The target is the RNA polymerase alpha subunit C-terminal domain-containing protein from Candidatus Yonathbacteria.

Target sequence: MIARLLQKQPGTADVIKQGLNDGYQPSTRTMLNIGPNLCSHMRENGIKTVRDLALLRKEKLYEILSKRDNPPEDLAVIEKALTEVGLKMGMTRDEFNRYKKASQP

Starting nanobody, numbered sequentially along the chain: QVQLVESGGGLVQAGGSLRLSCGASGTIARFKSLGWYRQASGKQRELVASIDRRGSTFYADSVKGRFTISRDNAKNTVYLQMNSLKPEDTAVYYCKATLRRGGELYDYWGQGTQVTVSS

In silico complex, binder last:
């Protein structure tokens, strides 16, 4: 019926959680709205996956951003992108595991 | 070659205050950023506070509200005012400067000053 055809597509958080539960590590490049230049800088510095970023302490991220022209603005973009998918900086492993499991019916 | 020299470290009781100073051989107004790092025994060095050319500041969550970074271009000095000190703040504190020259970034570090907070 028409209602089924208009069913909402999975959100980005759902895609991330599905990938994690399937044993993959979803990438910052494909999952987060942070732009290609900032994303490339993070990847060059070892931050490639959503998990890498979520478990990273904010001061460590700021050190990595400090080589760029406007680190406070970059930090705000990254924090917003994480919030949009239900994550934050500096999560413990237990907090991240709970996020991953929150997709259960 | 830029030289950075920290001073103002020492032994202080919990709840007390210290002001660290970092004097530079180069003009600090030209530095892209200036910052304070600390390293506790057996731990990785971590960023504490940073200030850029525009005066925008960053503070680690563990020190926000207690520490204040500032700069005095006339005295060519960057400061870290540390209030409400806790034993967890015990570390060697390092000044770091980043300079953009010829399209490249150069980092300079001080030798460090010990801060010890006793309970």
């Amino acid at each position: 019926m028409i209602a089924r055809l208009l069913q909402k597509q999975p959100g980005t958080a759902d895609v991330i959680k599905q990938g994690l539960n399937d044993g993959y590590q979803p990438s910052t490049r494909t999952m987060l709205n942070i732009g290609p230049n900032l994303c490339s800088h993070m990847r060059e510095n070892g931050i490639k996956t959503v998990r890498d970023l979520a478990l990273l302490r904010k001061e460590k991220l700021y050190e990595i951003l400090s080589k760029r022209d406007n680190p406070p603005e970059d930090l705000a973009v990254i924090e917003k992108a994480l919030t949009e998918v239900g994550l934050k900086m500096g999560m413990t492993r237990d907090e991240f595991n709970r996020y991953k499991k929150a997709s259960q019916p | 070659q830029v030289q950075l020299v920290e001073s103002g470290g020492g032994l202080v009781q919990a709840g007390g205050s210290l002001r660290l100073s970092c004097g530079a051989s180069g003009t600090i107004a030209r530095f892209k950023s200036l910052g304070w790092y600390r390293q506790a025994s057996g731990k990785q060095r971590e960023l504490v506070a940073s200030i850029d050319r525009r005066g925008s500041t960053f503070y680690a969550d563990s020190v926000k509200g207690r520490f204040t970074i500032s700069r005095d271009n006339a005295k060519n000095t960057v400061y870290l005012q540390m209030n409400s000190l806790k034993p967890e703040d015990t570390a060697v504190y390092y000044c770091k400067a980043t300079l953009r020259r010829g399209g490249e970034l150069y980092d300079y570090w001080g030798q460090g000053t010990q801060v010890t907070v006793s309970s």

All structures and binding effects described here are computed predictions, and none has been measured.

## Variant 1: S50K and L105T

The binder's S50, in CDR2, grazes target Y62, while its L105, in CDR3, rests against target K67. What does S50->K/L105->T do?

Predicted affinity is far lower, and the starting design remains the parent sequence. No reliable bound arrangement emerges. A long, charged lysine may crowd target Y62, or threonine may cover K67 poorly, but the two effects cannot be separated.

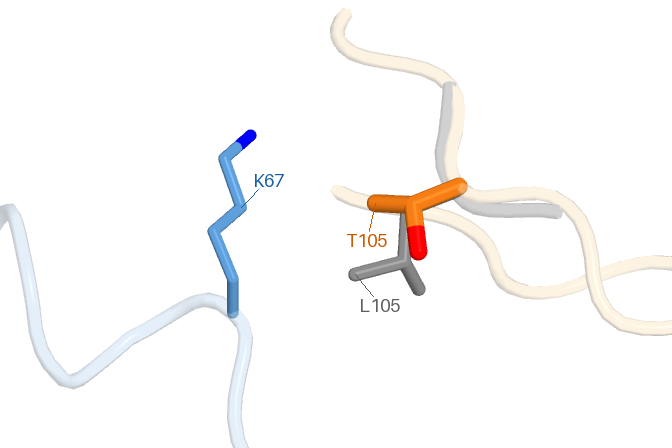
L105->T beside target K67, overlaid on the parent's pose, with the old side chain gray, the new one orange and the target blue. In every panel, a dashed line is a polar contact in that particular model; the discussion ignores those that don't recur across predictions.

## Variant 2: D52P and F58L

In CDR2, D52 only brushes target P72, whereas F58 lies against the target's helical residues K58, E59, Y62 and L75. How does D52->P/F58->L fare?

It comes out far behind in the prediction and is dropped. Its placement on the target is too uncertain to show contacts. Proline could distort the CDR2 backbone, and leucine lacks the broad face of an aromatic ring, so either edit could be responsible.

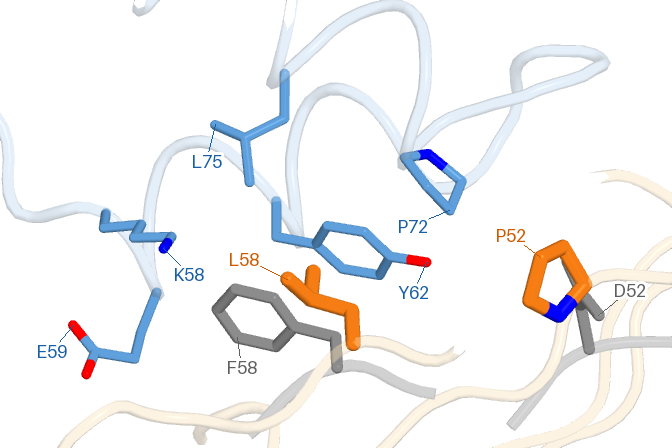
D52->P/F58->L with target K58, E59, Y62, P72 and L75.

## Variant 3: R30S

R30, in CDR1, makes no lasting contact with the target. Does R30->S, which removes a long, positive side chain, matter?

Predicted affinity is about the same, and the parent sequence stays. Serine makes no lasting contact either, which suggests that this position lies outside the interface.

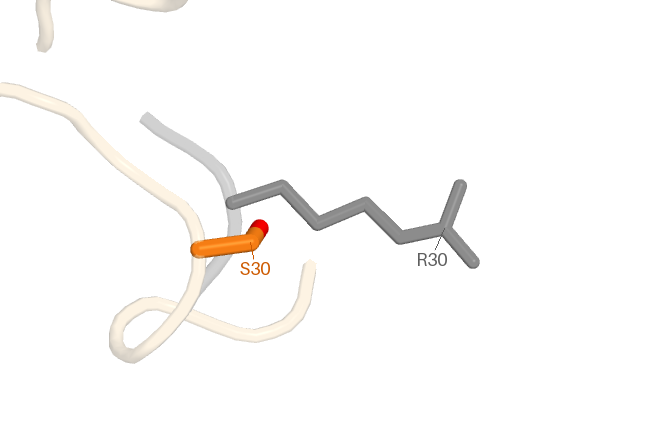
R30->S, with no target residue near enough to draw.

## Variant 4: L105D

Binder L105 lies against K67, in a target loop. What happens when L105->D offers that lysine a negative charge?

The edit is predicted to impair binding severely and is not kept. The modelled complex is unreliable, so there is no evidence of a new salt bridge. Lysine has a long hydrocarbon stem beneath its charged tip, and leucine probably provides nonpolar packing that a short aspartate cannot.

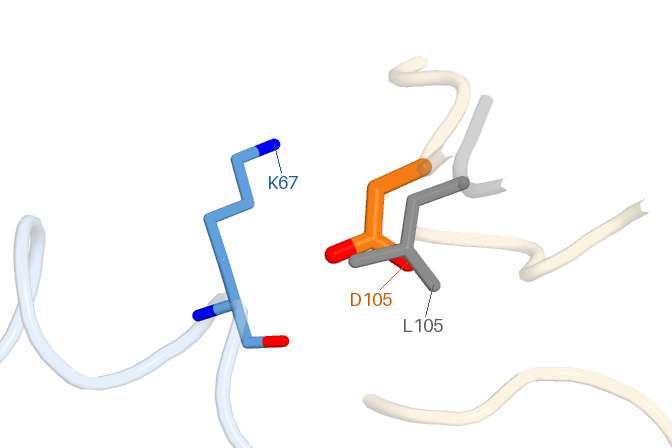
L105->D beside target K67, overlaid on the parent's pose.

## Variant 5: F58W

The ring of binder F58 meets target K58, E59, Y62 and L75. How does this patch respond to the larger aromatic of F58->W?

Predicted affinity is much lower, so phenylalanine stays. The variant finds no convincing position on the target. Aromatic character alone seems insufficient, perhaps because tryptophan's double ring is too bulky for the space.

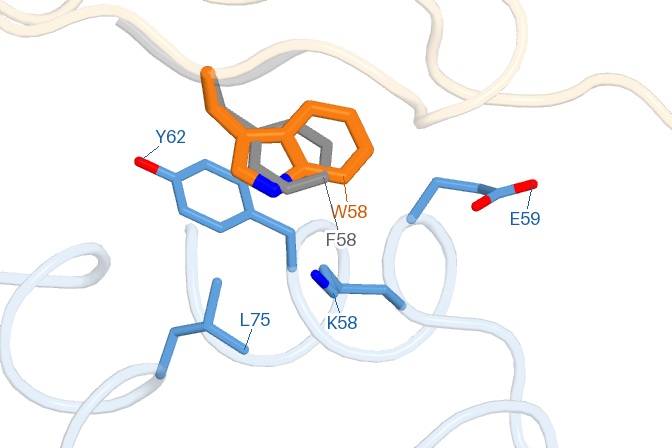
F58->W overlaid on the parent's pose, with target K58, E59, Y62 and L75.

## Variant 6: D52E and R53K

Binder D52 just reaches target P72, and its CDR2 neighbour R53 has no regular partner. What comes of D52->E/R53->K, which preserves both charges?

This variant comes out ahead in the prediction and becomes the parent sequence. E52 forms a hydrogen bond with target Y62 and rests against P71 and P72, while K53 stays unengaged. Glutamate's extra methylene plausibly supplies the reach to the tyrosine and more surface for the prolines, although neither edit is tested alone.

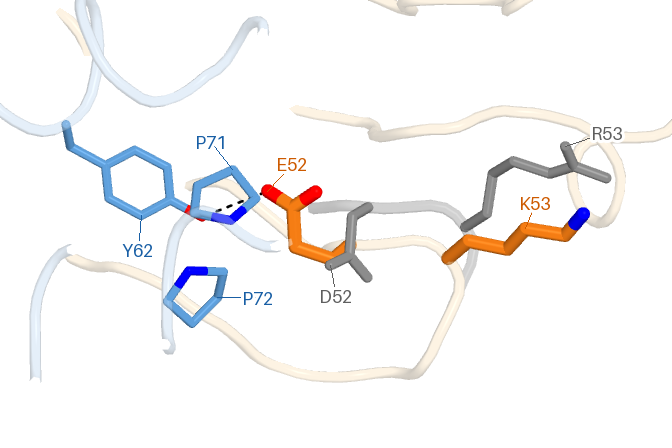
D52->E/R53->K with target Y62, P71 and P72.

## Variant 7: F58L

In the new parent sequence, F58 still covers target K58, E59, Y62 and L75. What does F58->L do by itself?

It is predicted to impair binding greatly and is discarded. No trustworthy complex is obtained. With both the smaller leucine and the larger tryptophan disfavored, this patch appears to need the particular size and flat shape of phenylalanine.

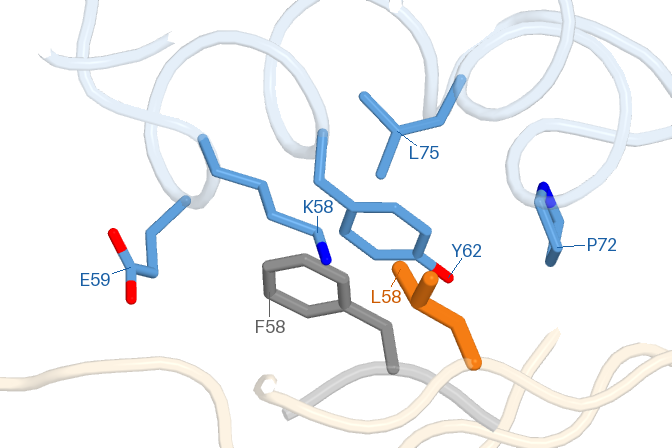
F58->L with target K58, E59, Y62, P72 and L75.

## Variant 8: T98I

T98, in CDR3, has no consistent contact with the target. What follows from T98->I, which keeps a branched side chain but makes it larger and nonpolar?

Predicted affinity is higher, and the edit joins the parent sequence. I98 now sits against target S66. Binder D107 also regains a salt bridge to target K67, present at the start but missing just before this edit. Isoleucine probably fills a small gap and may help seat CDR3.

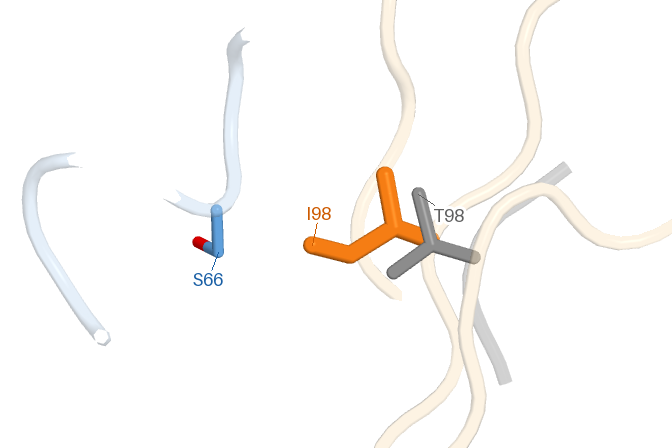
T98->I with target S66.

## Variant 9: K32N and R100N

K32, in CDR1, hydrogen-bonds to the backbone of target S66 and R68, and R100, in CDR3, forms a salt bridge with target D69. How does K32->N/R100->N compare?

It falls far behind in the prediction, and neither edit is kept. The binding geometry is uncertain. Asparagine can donate hydrogen bonds, but it is probably too short to replace the lysine and has no charge for the salt bridge. The share of each loss is unknown.

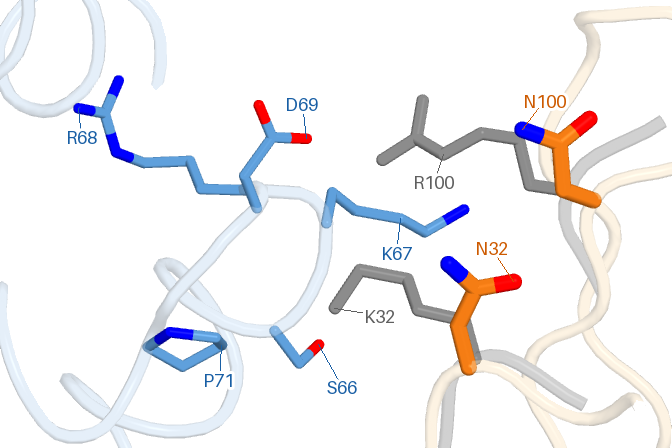
K32->N/R100->N with target S66, K67, R68, D69 and P71.

## Variant 10: R54A and D107N

R54, in CDR2, hydrogen-bonds to target N70 in the starting design but has no stable partner in the parent sequence. D107, in CDR3, pairs with target K67. What is the effect of R54->A/D107->N?

Predicted affinity is lower, so the parent sequence stands. Neither A54 nor N107 holds a target contact. Losing the salt bridge to a neutral amide is the likelier cause, though a contribution from R54->A cannot be excluded.

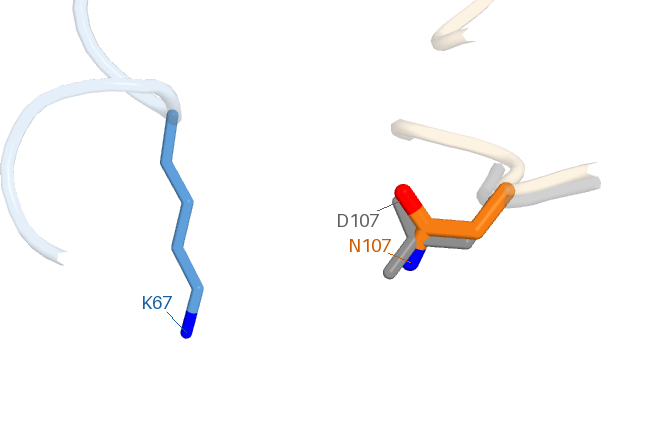
D107->N with target K67.

## Variant 11: F58L and D107N

Binder F58 presses on target K58, E59, Y62 and L75, while binder D107 balances the charge of target K67. Where does F58->L/D107->N land?

It lands far behind the parent sequence in the prediction and is set aside. There is no dependable structure to inspect. F58->L alone has already caused a large predicted loss and could account for this one, so little is learned about D107.

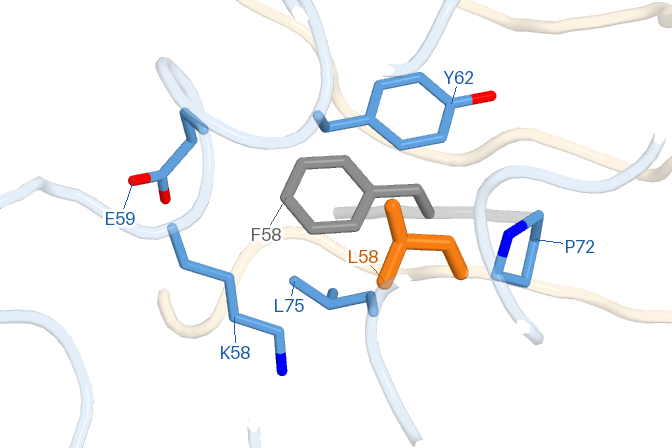
F58->L with target K58, E59, Y62, P72 and L75.

## Variant 12: L34V and E104P

Neither L34, in CDR1, nor E104, in CDR3, touches the target consistently. Does L34->V/E104->P change anything?

The pair is predicted to improve binding and is carried into the parent sequence. Neither new residue engages the target. Elsewhere, framework E46 recovers its original salt bridge to target R57, while binder R100 loses its bridge to target D69.

These contacts do not readily explain the gain. Proline might stiffen CDR3, or valine might adjust the binder's internal packing.

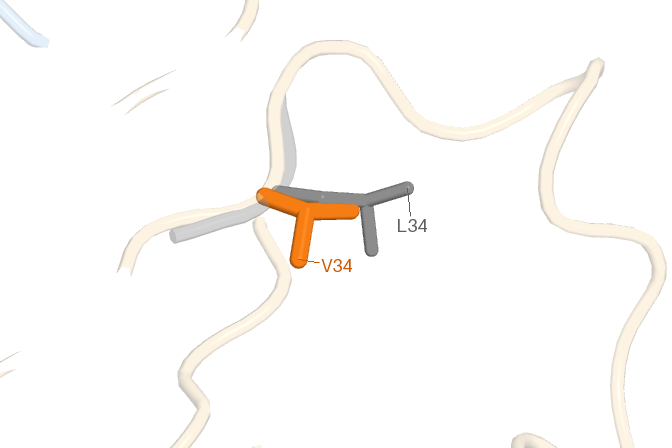
L34->V, with no target residue near enough to draw.

## Variant 13: S56A and G102R

S56, in CDR2, lies against target P72, and G102, in CDR3, has no persistent contact. What does S56->A/G102->R bring?

The prediction is essentially level, and the edits are not adopted. A56 keeps the contact with P72, and R102 finds no partner. The serine hydroxyl seems dispensable, as might be expected beside a nonpolar proline ring.

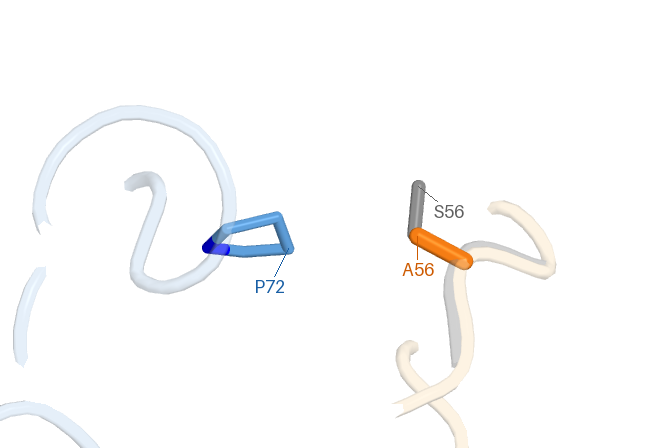
S56->A with target P72.

## Variant 14: K32V

Binder K32 donates hydrogen bonds to the backbone of target S66 and R68 and also lies along K67. How does the short, nonpolar side chain of K32->V perform?

Predicted affinity is far lower, and lysine is retained. The variant cannot be placed with confidence. Valine has no side-chain donor for backbone carbonyls. Taken with the earlier asparagine variant, this suggests that the site needs lysine's reach and charged tip.

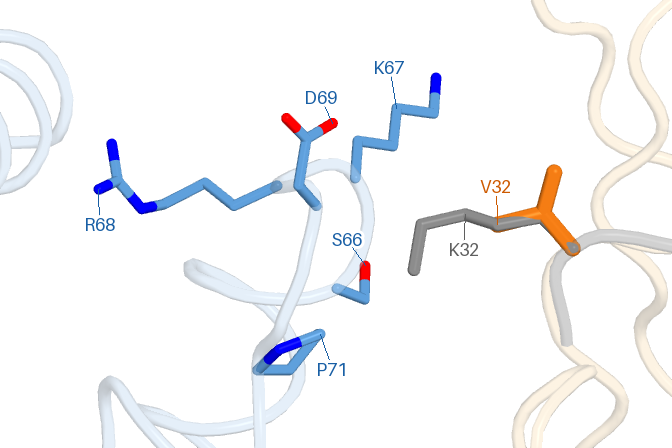
K32->V overlaid on the parent's pose, with target S66, K67, R68, D69 and P71.

## Variant 15: E52L and L105Q

Binder E52 hydrogen-bonds to target Y62 and touches P71 and P72, while binder L105 leans on target K67. What results from E52->L/L105->Q?

The variant comes out far behind in the prediction and is not carried forward. L52 keeps only the P72 contact, Q105 merely skims target S66 and K67, and binder S56 loses its packing against P72. Leucine cannot hydrogen-bond to the tyrosine, and polar glutamine probably suits the lysine's stem poorly, so both edits may contribute.

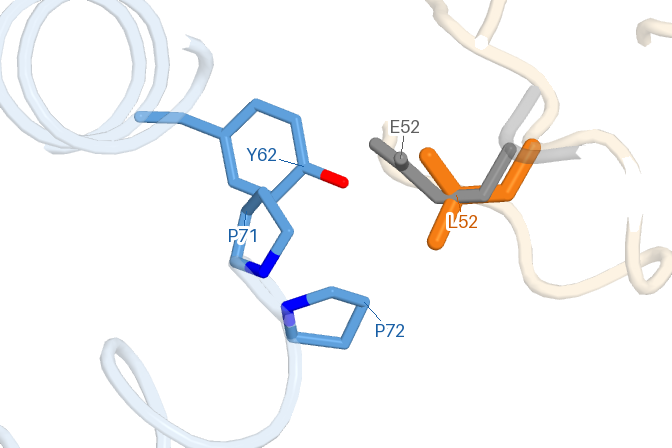
E52->L with target Y62, P71 and P72.

## Variant 16: R30T

Binder R30 still has no regular contact with the target. Does the small, branched side chain of R30->T make a difference?

Predicted binding is about unchanged, leaving the parent sequence in place. Threonine also stays unengaged. The similar results for arginine, serine and threonine point to a tolerant position.

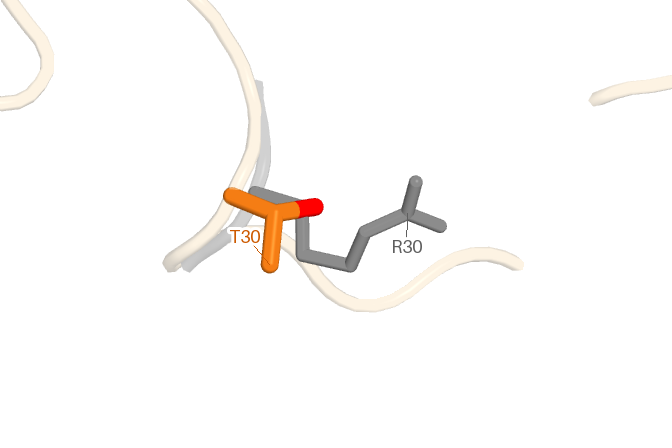
R30->T, with no target residue near enough to draw.

## What the target wants

The best design is variant 12, which carries L34->V/D52->E/R53->K/T98->I/E104->P. Its predicted affinity is far higher than the starting design's, and its interface is modelled with confidence.

Final sequence: QVQLVESGGGLVQAGGSLRLSCGASGTIARFKSVGWYRQASGKQRELVASIEKRGSTFYADSVKGRFTISRDNAKNTVYLQMNSLKPEDTAVYYCKAILRRGGPLYDYWGQGTQVTVSS

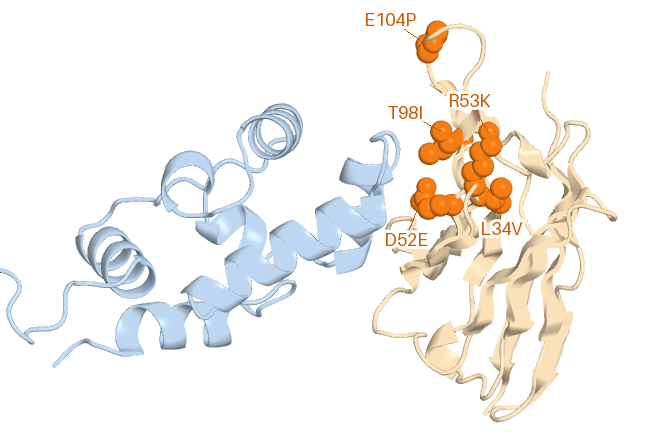
The whole final complex, with the target pale blue, the binder pale orange and the side chains that differ from the start as orange spheres.

On the target's helices, the predictions favor phenylalanine at binder position 58, against K58, E59, Y62 and L75. They also favor designs with glutamate at 52, long enough to reach target Y62 while touching P71 and P72. A small residue, serine or alanine, serves at 56. The framework adds contacts that no variant tests: binder Y37 and L47 meet target E63, binder A60 meets target E59, and binder E46 and D61 pair with target R57 and K58, respectively.

Around target S66 to R68, the predictions favor lysine at binder position 32 for backbone hydrogen bonds, nonpolar I98 and L105 for packing, and probably an acid at 107 for the charge of target K67. V34 and P104 are favored as a pair, for reasons the contacts leave open.

The predictions argue against replacing binder F58 with leucine or tryptophan, shortening K32, or making L105 polar or acidic. With less certainty, because the edits come in pairs, they also disfavor removing the carboxylate of E52 or D107. The edits tried at binder positions 30 and 102 offer no predicted gain.